# Variants of a minibinder against 2-dehydro-3-deoxy-phosphogluconate aldolase

The target was 2-dehydro-3-deoxy-phosphogluconate aldolase.

Target sequence: MTIAQTQNTAEQLLRDAGILPVVTVDTLDQARRVADALLEGGLPAIELTLRTPVAIEALAMLKRELPNIVIGAGTVLSERQLRQSVDAGADFLVTPGTPAPLARLLADAPIPAVPGAATPTELLTLMGLGFRVCKLFPATAVGGLQMLKGLAGPLSELKLCPTGGISEANAAEFLSQPNVLCIGGSWMVPKDWLAQGQWDKVKASSAKAASIVRQVRAG

Starting binder sequence: RPRWLRRFLEIALQVVDWAIDRGDARAVESYYERYRRRFARFGSFDRGERRLLRELARRYRRFARRNR

Predicted complex (target, then binder):
Amino acid sequence: MTIAQTQNTAEQLLRDAGILPVVTVDTLDQARRVADALLEGGLPAIELTLRTPVAIEALAMLKRELPNIVIGAGTVLSERQLRQSVDAGADFLVTPGTPAPLARLLADAPIPAVPGAATPTELLTLMGLGFRVCKLFPATAVGGLQMLKGLAGPLSELKLCPTGGISEANAAEFLSQPNVLCIGGSWMVPKDWLAQGQWDKVKASSAKAASIVRQVRAG
Amino acid sequence: RPRWLRRFLEIALQVVDWAIDRGDARAVESYYERYRRRFARFGSFDRGERRLLRELARRYRRFARRNR
């Protein structure tokens, strides 16, 4: 298996997703309910962060119970977490930043990876290992649209998933950039909605996000 | 039908091969069982998808015979 093949798969998954909710859950029930709401709203791909004790178990449960869901494991920081994510059935791996040892592990992983980076030098390092689909994180803090526009010429083969500081208000603008495959965000899954069980709000916000993807892709 | 089904099958082949290459019999059994159960829940497959399903099963059976 080659990194070219897994990066091709990553490109197709993220392009089809358009918007990738970044979700942190504290319980298995939250995981199931938020996933149901996102699917019903039209967002069948999620990045589930590994930042809580239930995350790996939640990922496995969702893949078992919802066969059509696409789940990436987010906040993969170590070889152990990479292996746990593969064991749980993750469809892809996401990092917030990618030092060289982790980048090499991701390059050899059996599932697609979307390594995170914030600078041209970090992105070039990843491209040197064969990555063509990367997460720009934290997107607005490192220059947002201006950074994306600046990268498009010099790094013309690179496709990006900007994440961090993106909201419903600016989502279309980010998604319309020629080097953007999809955008990541949490505006449809705020922690207080999950804590308070406001699943109808998650569903409605997800439907608006899905509509934004359709509008940008049509125009 | 689901536009990701071919991608799921490609990922499954890669994950099972990765476990086979490492000689991790528990992982091969676990991954194959999980993927087999998941794919059984889809209603139909096109010709390419059926080929990938057959290839997945073939790789598992070959490994299982060698490690019986």

All structures and effects on binding were computed predictions, not measurements.

## The helix faces around target Asp91

The first variant was F8W/Y31V. Binder Phe8, in helix 1, had rested against target Asn68, Val70 and Asp91, while Tyr31, in helix 2, hydrogen-bonded to target Asp87. The variant ranked worse than the starting design, which remained the template. Trp8 touched target Leu13 and Asp91 but not Asn68 or Val70, and Val31 reached Asp87 without a hydrogen bond. Excess bulk at position 8 or the missing hydroxyl could have been responsible.

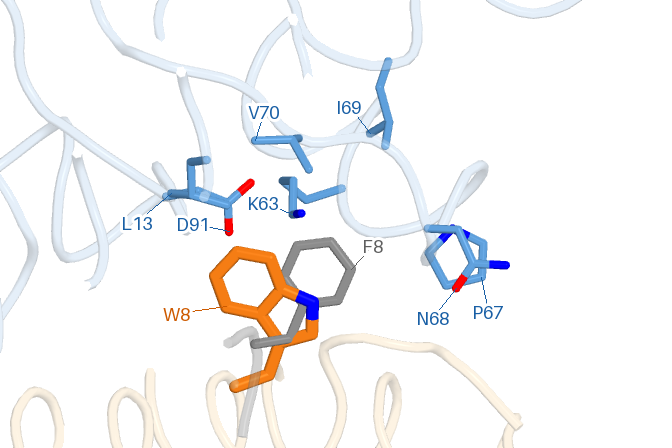
F8W near target Leu13, Asn68, Val70 and Asp91, with the old side chain gray, the new one orange and target residues blue. Here and below, any dashes link polar atoms that lie close in one sampled model; the description keeps to bonds found in a majority of the models.

F8L/R34M/R41P replaced Phe8 again, along with two helix 2 arginines that hydrogen-bonded to the target backbone, Arg34 at Asp87 and Arg41 at Arg64 and Glu65. The result was a predicted gain, and this variant became the template. Leu8 touched target Asp91, Met34 lay against Gly89, and Pro41 kept the old contact with Pro67. A smaller residue at position 8, or less positive charge near target Lys63 and Arg64, may have helped, but no swap was isolated.

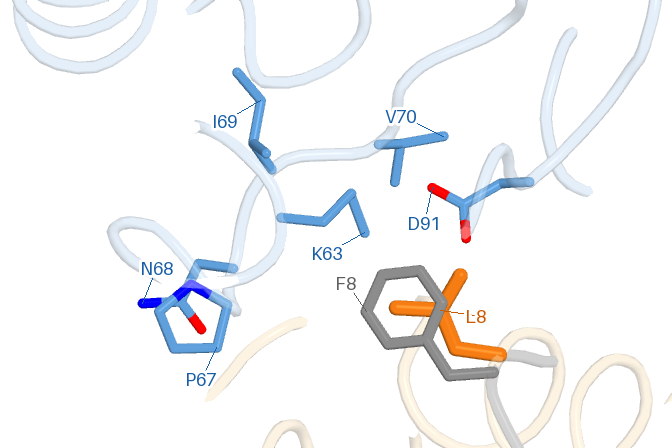
F8L beside target Asn68, Val70 and Asp91.

R38T/F42Y altered helix 2. Binder Arg38 had lain against target Lys63, hydrogen-bonded to the Gly89 backbone and formed a salt bridge with Asp91; Phe42 had covered target Pro67 and Asn68. The pair was predicted to be very harmful, leaving no reliable binding pose. Threonine is too short and uncharged to replace the salt bridge, a likely cause, although the hydroxyl added at position 42 could also have interfered.

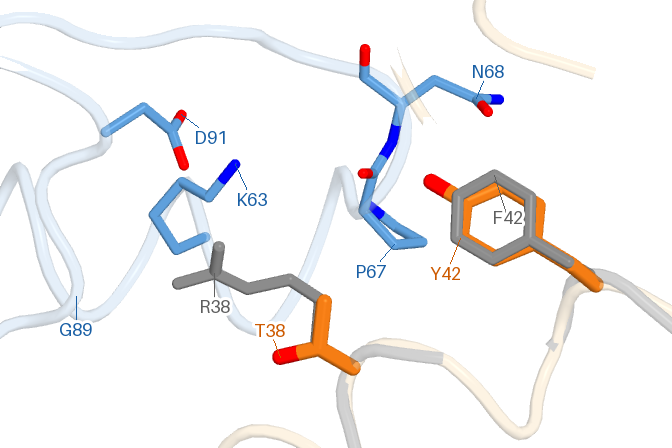
R38T/F42Y overlaid on the template's pose, near target Lys63, Pro67, Asn68, Gly89 and Asp91.

## The N-terminal loop and the adjoining helices

In W4T/R36A, binder Trp4 had reached from the N-terminal loop to target Leu13, Pro44 and Val70, whereas Arg36 in helix 2 had no persistent target contact. This variant was expected to enhance affinity and became the template. Thr4 sat against target Leu13 and Asp16, binder Arg3 traded a backbone hydrogen bond for a salt bridge with Asp16, and binder Leu8 reached target Val70. Removing the large ring may have let its neighbors settle, though Ala36 could have contributed by stabilizing its helix.

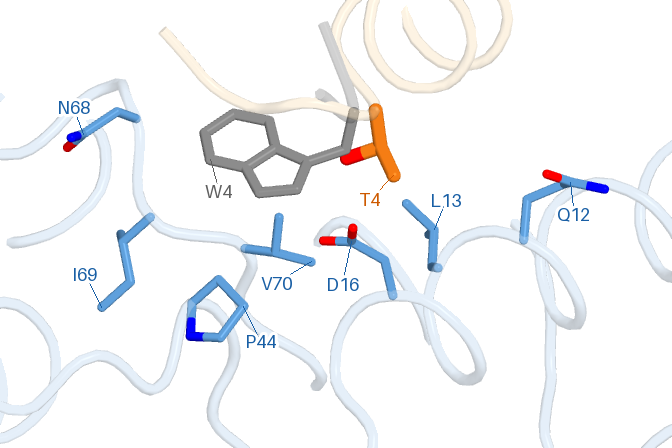
W4T near target Leu13, Asp16, Pro44 and Val70.

L8F/E10A/R38Y changed both helices. Binder Leu8 had contacted target Val70 and Asp91, and Glu10 had grazed target Thr9. Arg38 now hydrogen-bonded to the backbone of target Pro67 and Ile69 while pairing with Asp91. The variant ranked far worse, and no dependable complex emerged. The starting design had accommodated Phe8, so suspicion fell more on the other swaps, especially the loss of arginine's charge.

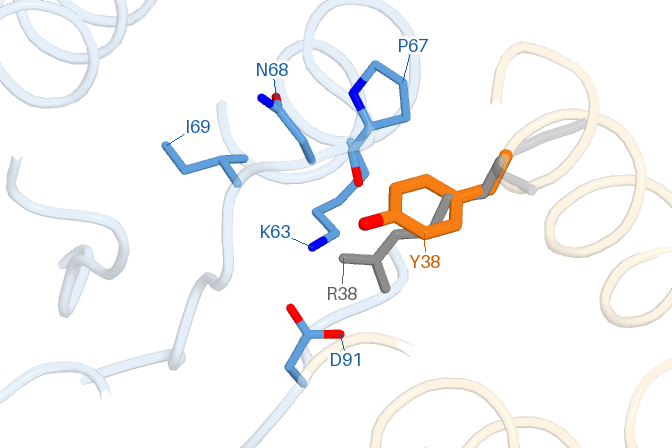
R38Y overlaid on the template's pose, near target Lys63, Pro67, Ile69 and Asp91.

L9A/D17G replaced two residues of binder helix 1, neither in lasting contact with the target. It was predicted to diminish binding sharply, and the binder could not be placed with confidence. The contacts did not explain this. Glycine destabilizes helices, and trimming leucine may have weakened the binder's own core.

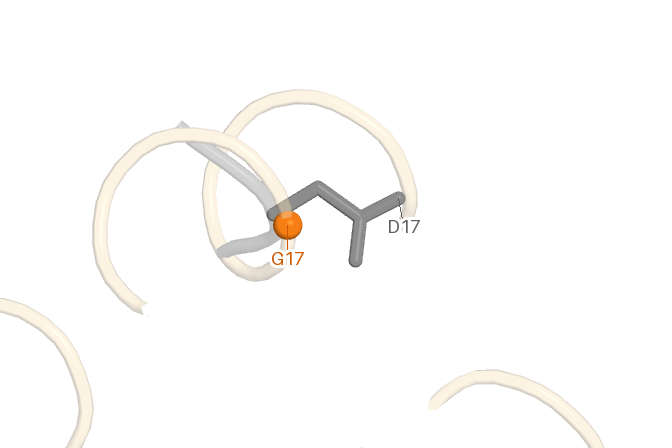
D17G overlaid on the template's pose, with no target residue close enough to be drawn.

## The center and edges of the interface

I11A/D24Y/F42L touched three separate regions. Binder Ile11, in helix 1, had nestled among target Thr9, Asp91, Ile111 and Pro112. Asp24, in the loop between the helices, had formed a salt bridge with target Arg83, and Phe42 had covered Pro67 and Asn68. A large predicted loss followed, with no well-defined pose. Alanine probably left a cavity, tyrosine could not supply the negative charge, and leucine offered less surface, so any of them might have contributed.

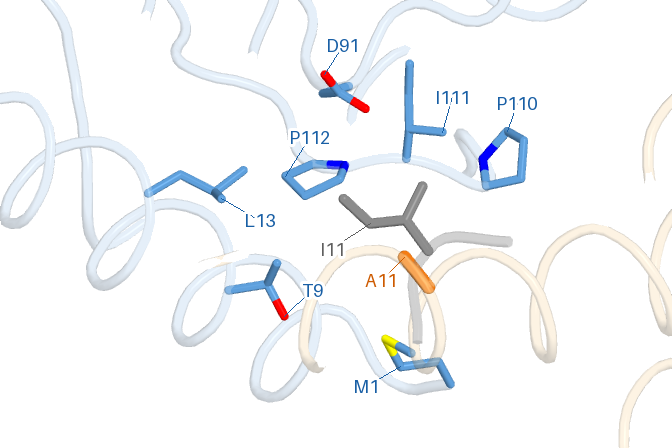
I11A overlaid on the template's pose, near target Thr9, Asp91, Ile111 and Pro112.

Q14S/S44R changed binder Gln14, which touched target Met1 from helix 1, and Ser44, a loop residue with no regular target contact. The pair was predicted to be harmless, ranking about level with the template, which was retained. Ser14 still touched Met1 and hydrogen-bonded to the backbone of target Met1 and Pro110, while Arg44 found no steady partner. Such exposed hydrogen bonds may add little because water competes for them.

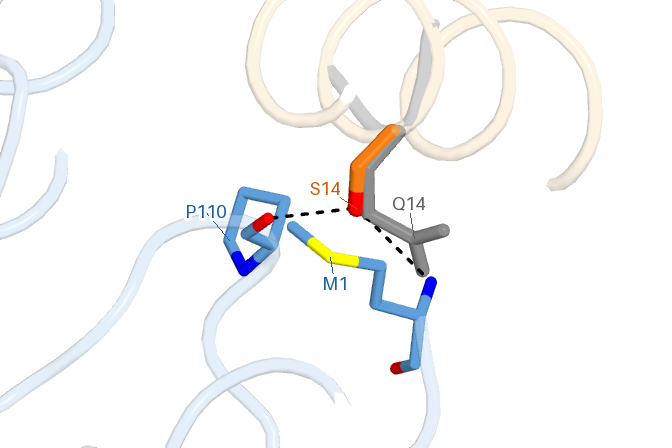
Q14S beside target Met1 and Pro110.

R7L/Y31F/R38L put hydrophobic residues at three polar positions. Binder Arg7, in helix 1, had leaned on target Gln12, Tyr31 had hydrogen-bonded to target Arg83 and Asp87, and Arg38 had paired with Asp91. The variant was expected to reduce affinity severely and yielded no credible pose. The new side chains could form neither those hydrogen bonds nor the salt bridge, which probably suited this charged surface poorly.

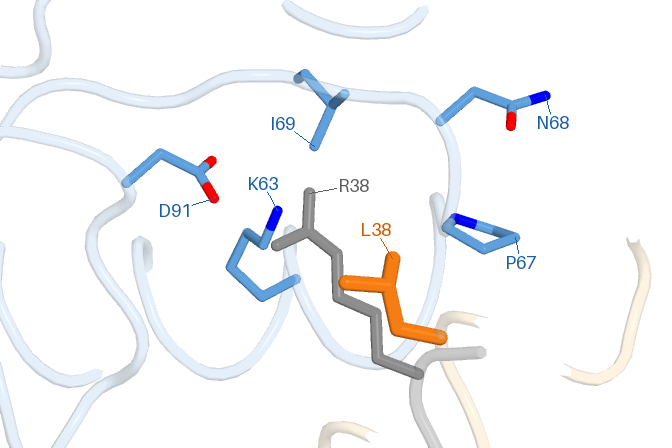
R38L near target Lys63, Pro67, Ile69 and Asp91.

E10K/Q14T involved the edge of helix 1, where binder Glu10 brushed target Thr9 and Gln14 met target Met1. It ranked far worse than the template, and the pose shifted. Lys10 made no stable contact, Thr14 touched target Met1 and Pro110, and binder Leu8 lost target Val70. These changes did not clearly account for so large a drop. Charge reversal in an arginine-rich binder, or threonine's weak preference for helices, may have unsettled helix 1.

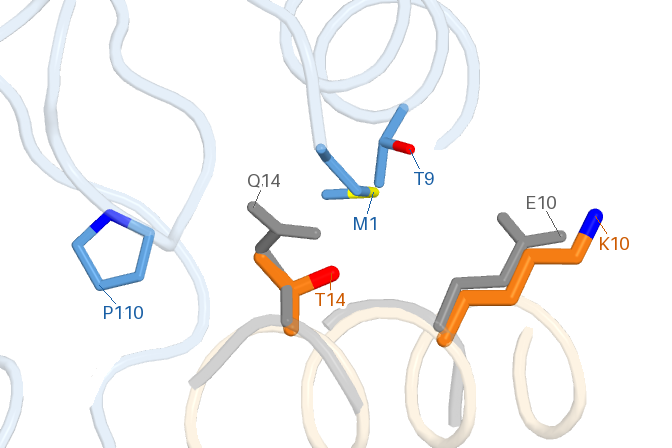
E10K/Q14T near target Met1, Thr9 and Pro110.

L8F/I11V enlarged binder Leu8, next to target Val70 and Asp91, and shortened Ile11, next to target Ile111 and Pro112. The predicted loss was large, and the binding position became uncertain. Because Phe8 had been accommodated beside Ile11 in the starting design, valine may have underfilled its site, although phenylalanine might also have fitted this template less well.

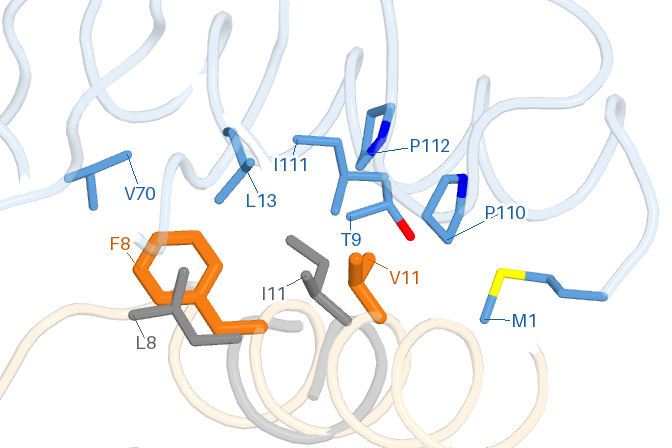
L8F/I11V overlaid on the template's pose, near target Thr9, Leu13, Val70, Ile111 and Pro112.

## Contacts with target Asp16, Arg83 and Asp91

L8M/R22Y/R38N replaced binder Leu8 at target Val70, Arg38 at target Asp91, and Arg22, a helix 1 residue close to the like charge of target Arg83. The combination was predicted to be strongly harmful, and the binder adopted a different pose. Met8 touched target Val142, Tyr22 lay by Arg51, and Asn38 scarcely reached Glu122. Any relief of repulsion at position 22 was probably outweighed by losing the Arg38 interactions.

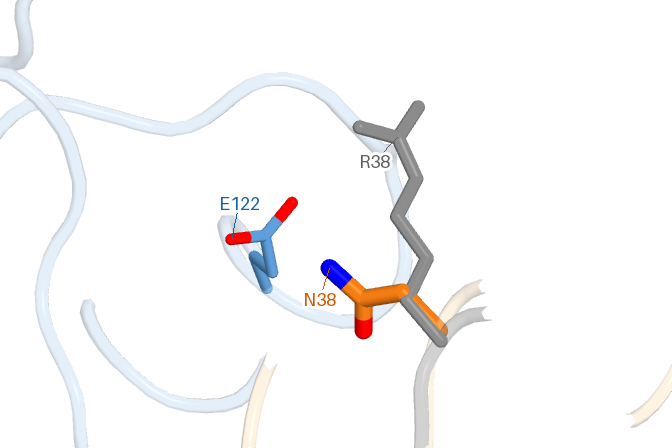
R38N near target Glu122, with the template overlaid on the variant's pose.

In R3L/Y31F/P41M, binder Arg3 had formed the salt bridge with target Asp16, Tyr31 had hydrogen-bonded to target Arg83 and Asp87, and Pro41 had rested on target Pro67. This variant was predicted to diminish binding greatly and lacked a convincing pose. Position 41 had earlier accommodated a long arginine, so the missing charge at position 3 and hydroxyl at position 31 seemed likelier causes than methionine's size.

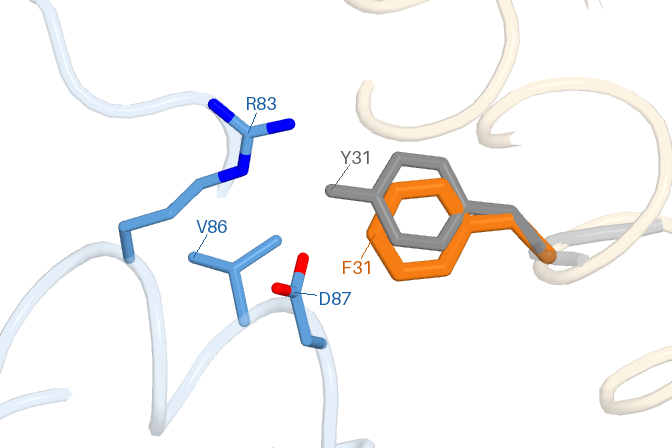
Y31F overlaid on the template's pose, near target Arg83, Val86 and Asp87.

E10D/R38I shortened binder Glu10, at the fringe of target Thr9, and replaced Arg38, the partner of target Asp91. The variant ranked far worse. Asp10 had no consistent contact, and Ile38 touched only target Lys63, without the salt bridge or backbone hydrogen bonds. Binder Arg3 also lost target Asp16. Nonpolar contact alone appeared insufficient at position 38, though aspartate, a poorer helix former than glutamate, may have added to the loss.

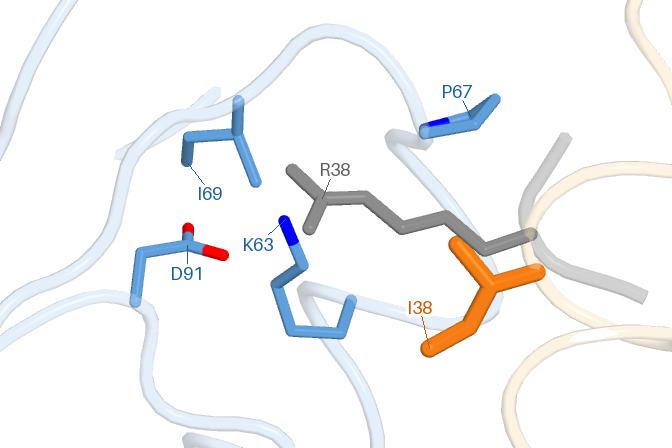
R38I near target Lys63, Pro67, Ile69 and Asp91.

## The helices and their flanking contacts

E10P/Q14S/R37E changed binder Glu10 and Gln14, near target Thr9 and Met1 respectively, and Arg37, which had no sustained target contact from helix 2. A steep reduction in affinity was expected. Pro10 skimmed target Met1, Ser14 repeated its earlier backbone hydrogen bonds, and Glu37 remained unengaged. Binder Thr4 lost target Leu13 and Asp16, while binder Arg7 gained a salt bridge to Asp16. Since Q14S had been tolerated before, proline distorting helix 1 was the likeliest explanation, with Glu37 not excluded.

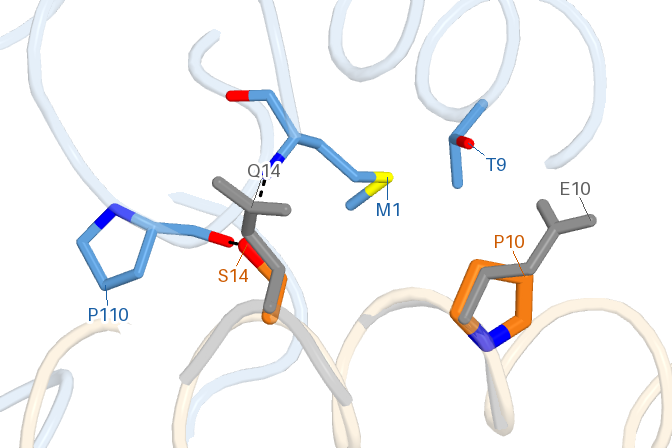
E10P/Q14S near target Met1, Thr9 and Pro110.

T4Y/I11F/M34Y introduced aromatic rings where binder Thr4 met target Leu13 and Asp16, Ile11 met target Ile111 and Pro112, and Met34 met target Gly89. It produced a large predicted loss and a different pose. Tyr4 lay against target Thr119, Val142 and Met147, Phe11 against Pro96, Phe137 and Pro138, and Tyr34 hydrogen-bonded to Glu122. The original site may have lacked room for the rings, particularly at the enclosed position 11.

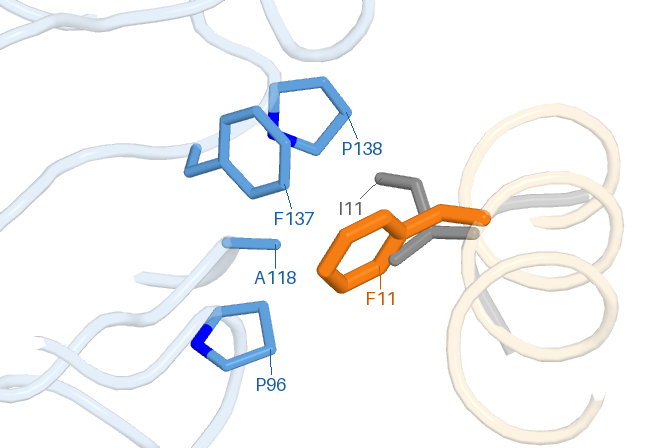
I11F near target Pro96, Phe137 and Pro138, with the template overlaid on the variant's pose.

R3K/R38Y/F42T replaced binder Arg3 and Arg38, paired with target Asp16 and Asp91 respectively, and Phe42, which covered target Pro67 and Asn68. It ranked far worse, with no trustworthy placement on the target. Lysine preserved the charge at position 3, so losing the Arg38 interactions and the Phe42 ring probably mattered more.

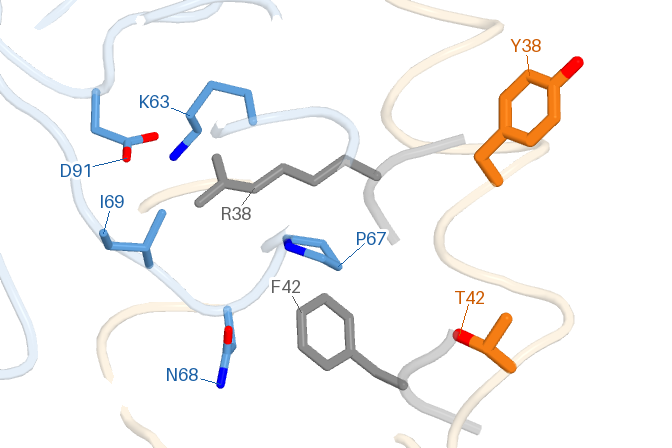
R38Y/F42T overlaid on the template's pose, near target Lys63, Pro67, Asn68 and Asp91.

## What the predictions favored

The best design carried W4T/F8L/R34M/R36A/R41P. It ranked far better than the starting design, and its interface was predicted with confidence.

Final binder sequence: RPRTLRRLLEIALQVVDWAIDRGDARAVESYYEMYARRFAPFGSFDRGERRLLRELARRYRRFARRNR

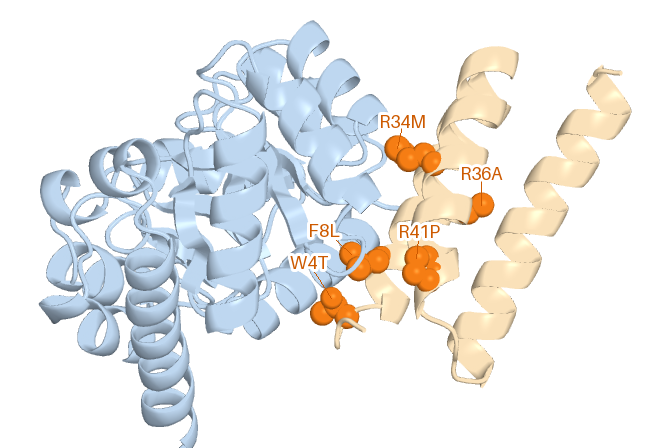
The final complex, with the target pale blue, the binder pale orange and side chains that differ from the start as orange spheres.

The predictions favored a hydrophobic face on binder helix 1, with Leu8 at target Val70, Ile11 at Ile111 and Pro112, and the unvaried Val15 and Trp18 at Val86 and Pro110. Binder Phe42 covered target Pro67, and the best design had a small Thr4 and uncharged Met34 and Pro41.

Around that face, they favored complementary polar groups: binder Arg3 for target Asp16, Asp24 for Arg83, the Tyr31 hydroxyl for Arg83 and Asp87, and above all Arg38 for Asp91 and the nearby backbone. Every variant lacking Arg38 ranked far worse, although swaps were always combined, so individual roles remained inferences.

The changes to avoid, on these predictions, were removing those polar groups, resizing Ile11, replacing Phe42, placing aromatic rings at positions 4 and 8, and putting glycine or proline within helix 1. Even binder residues with little or no target contact, such as Leu9, Glu10 and Asp17, appeared best left in place.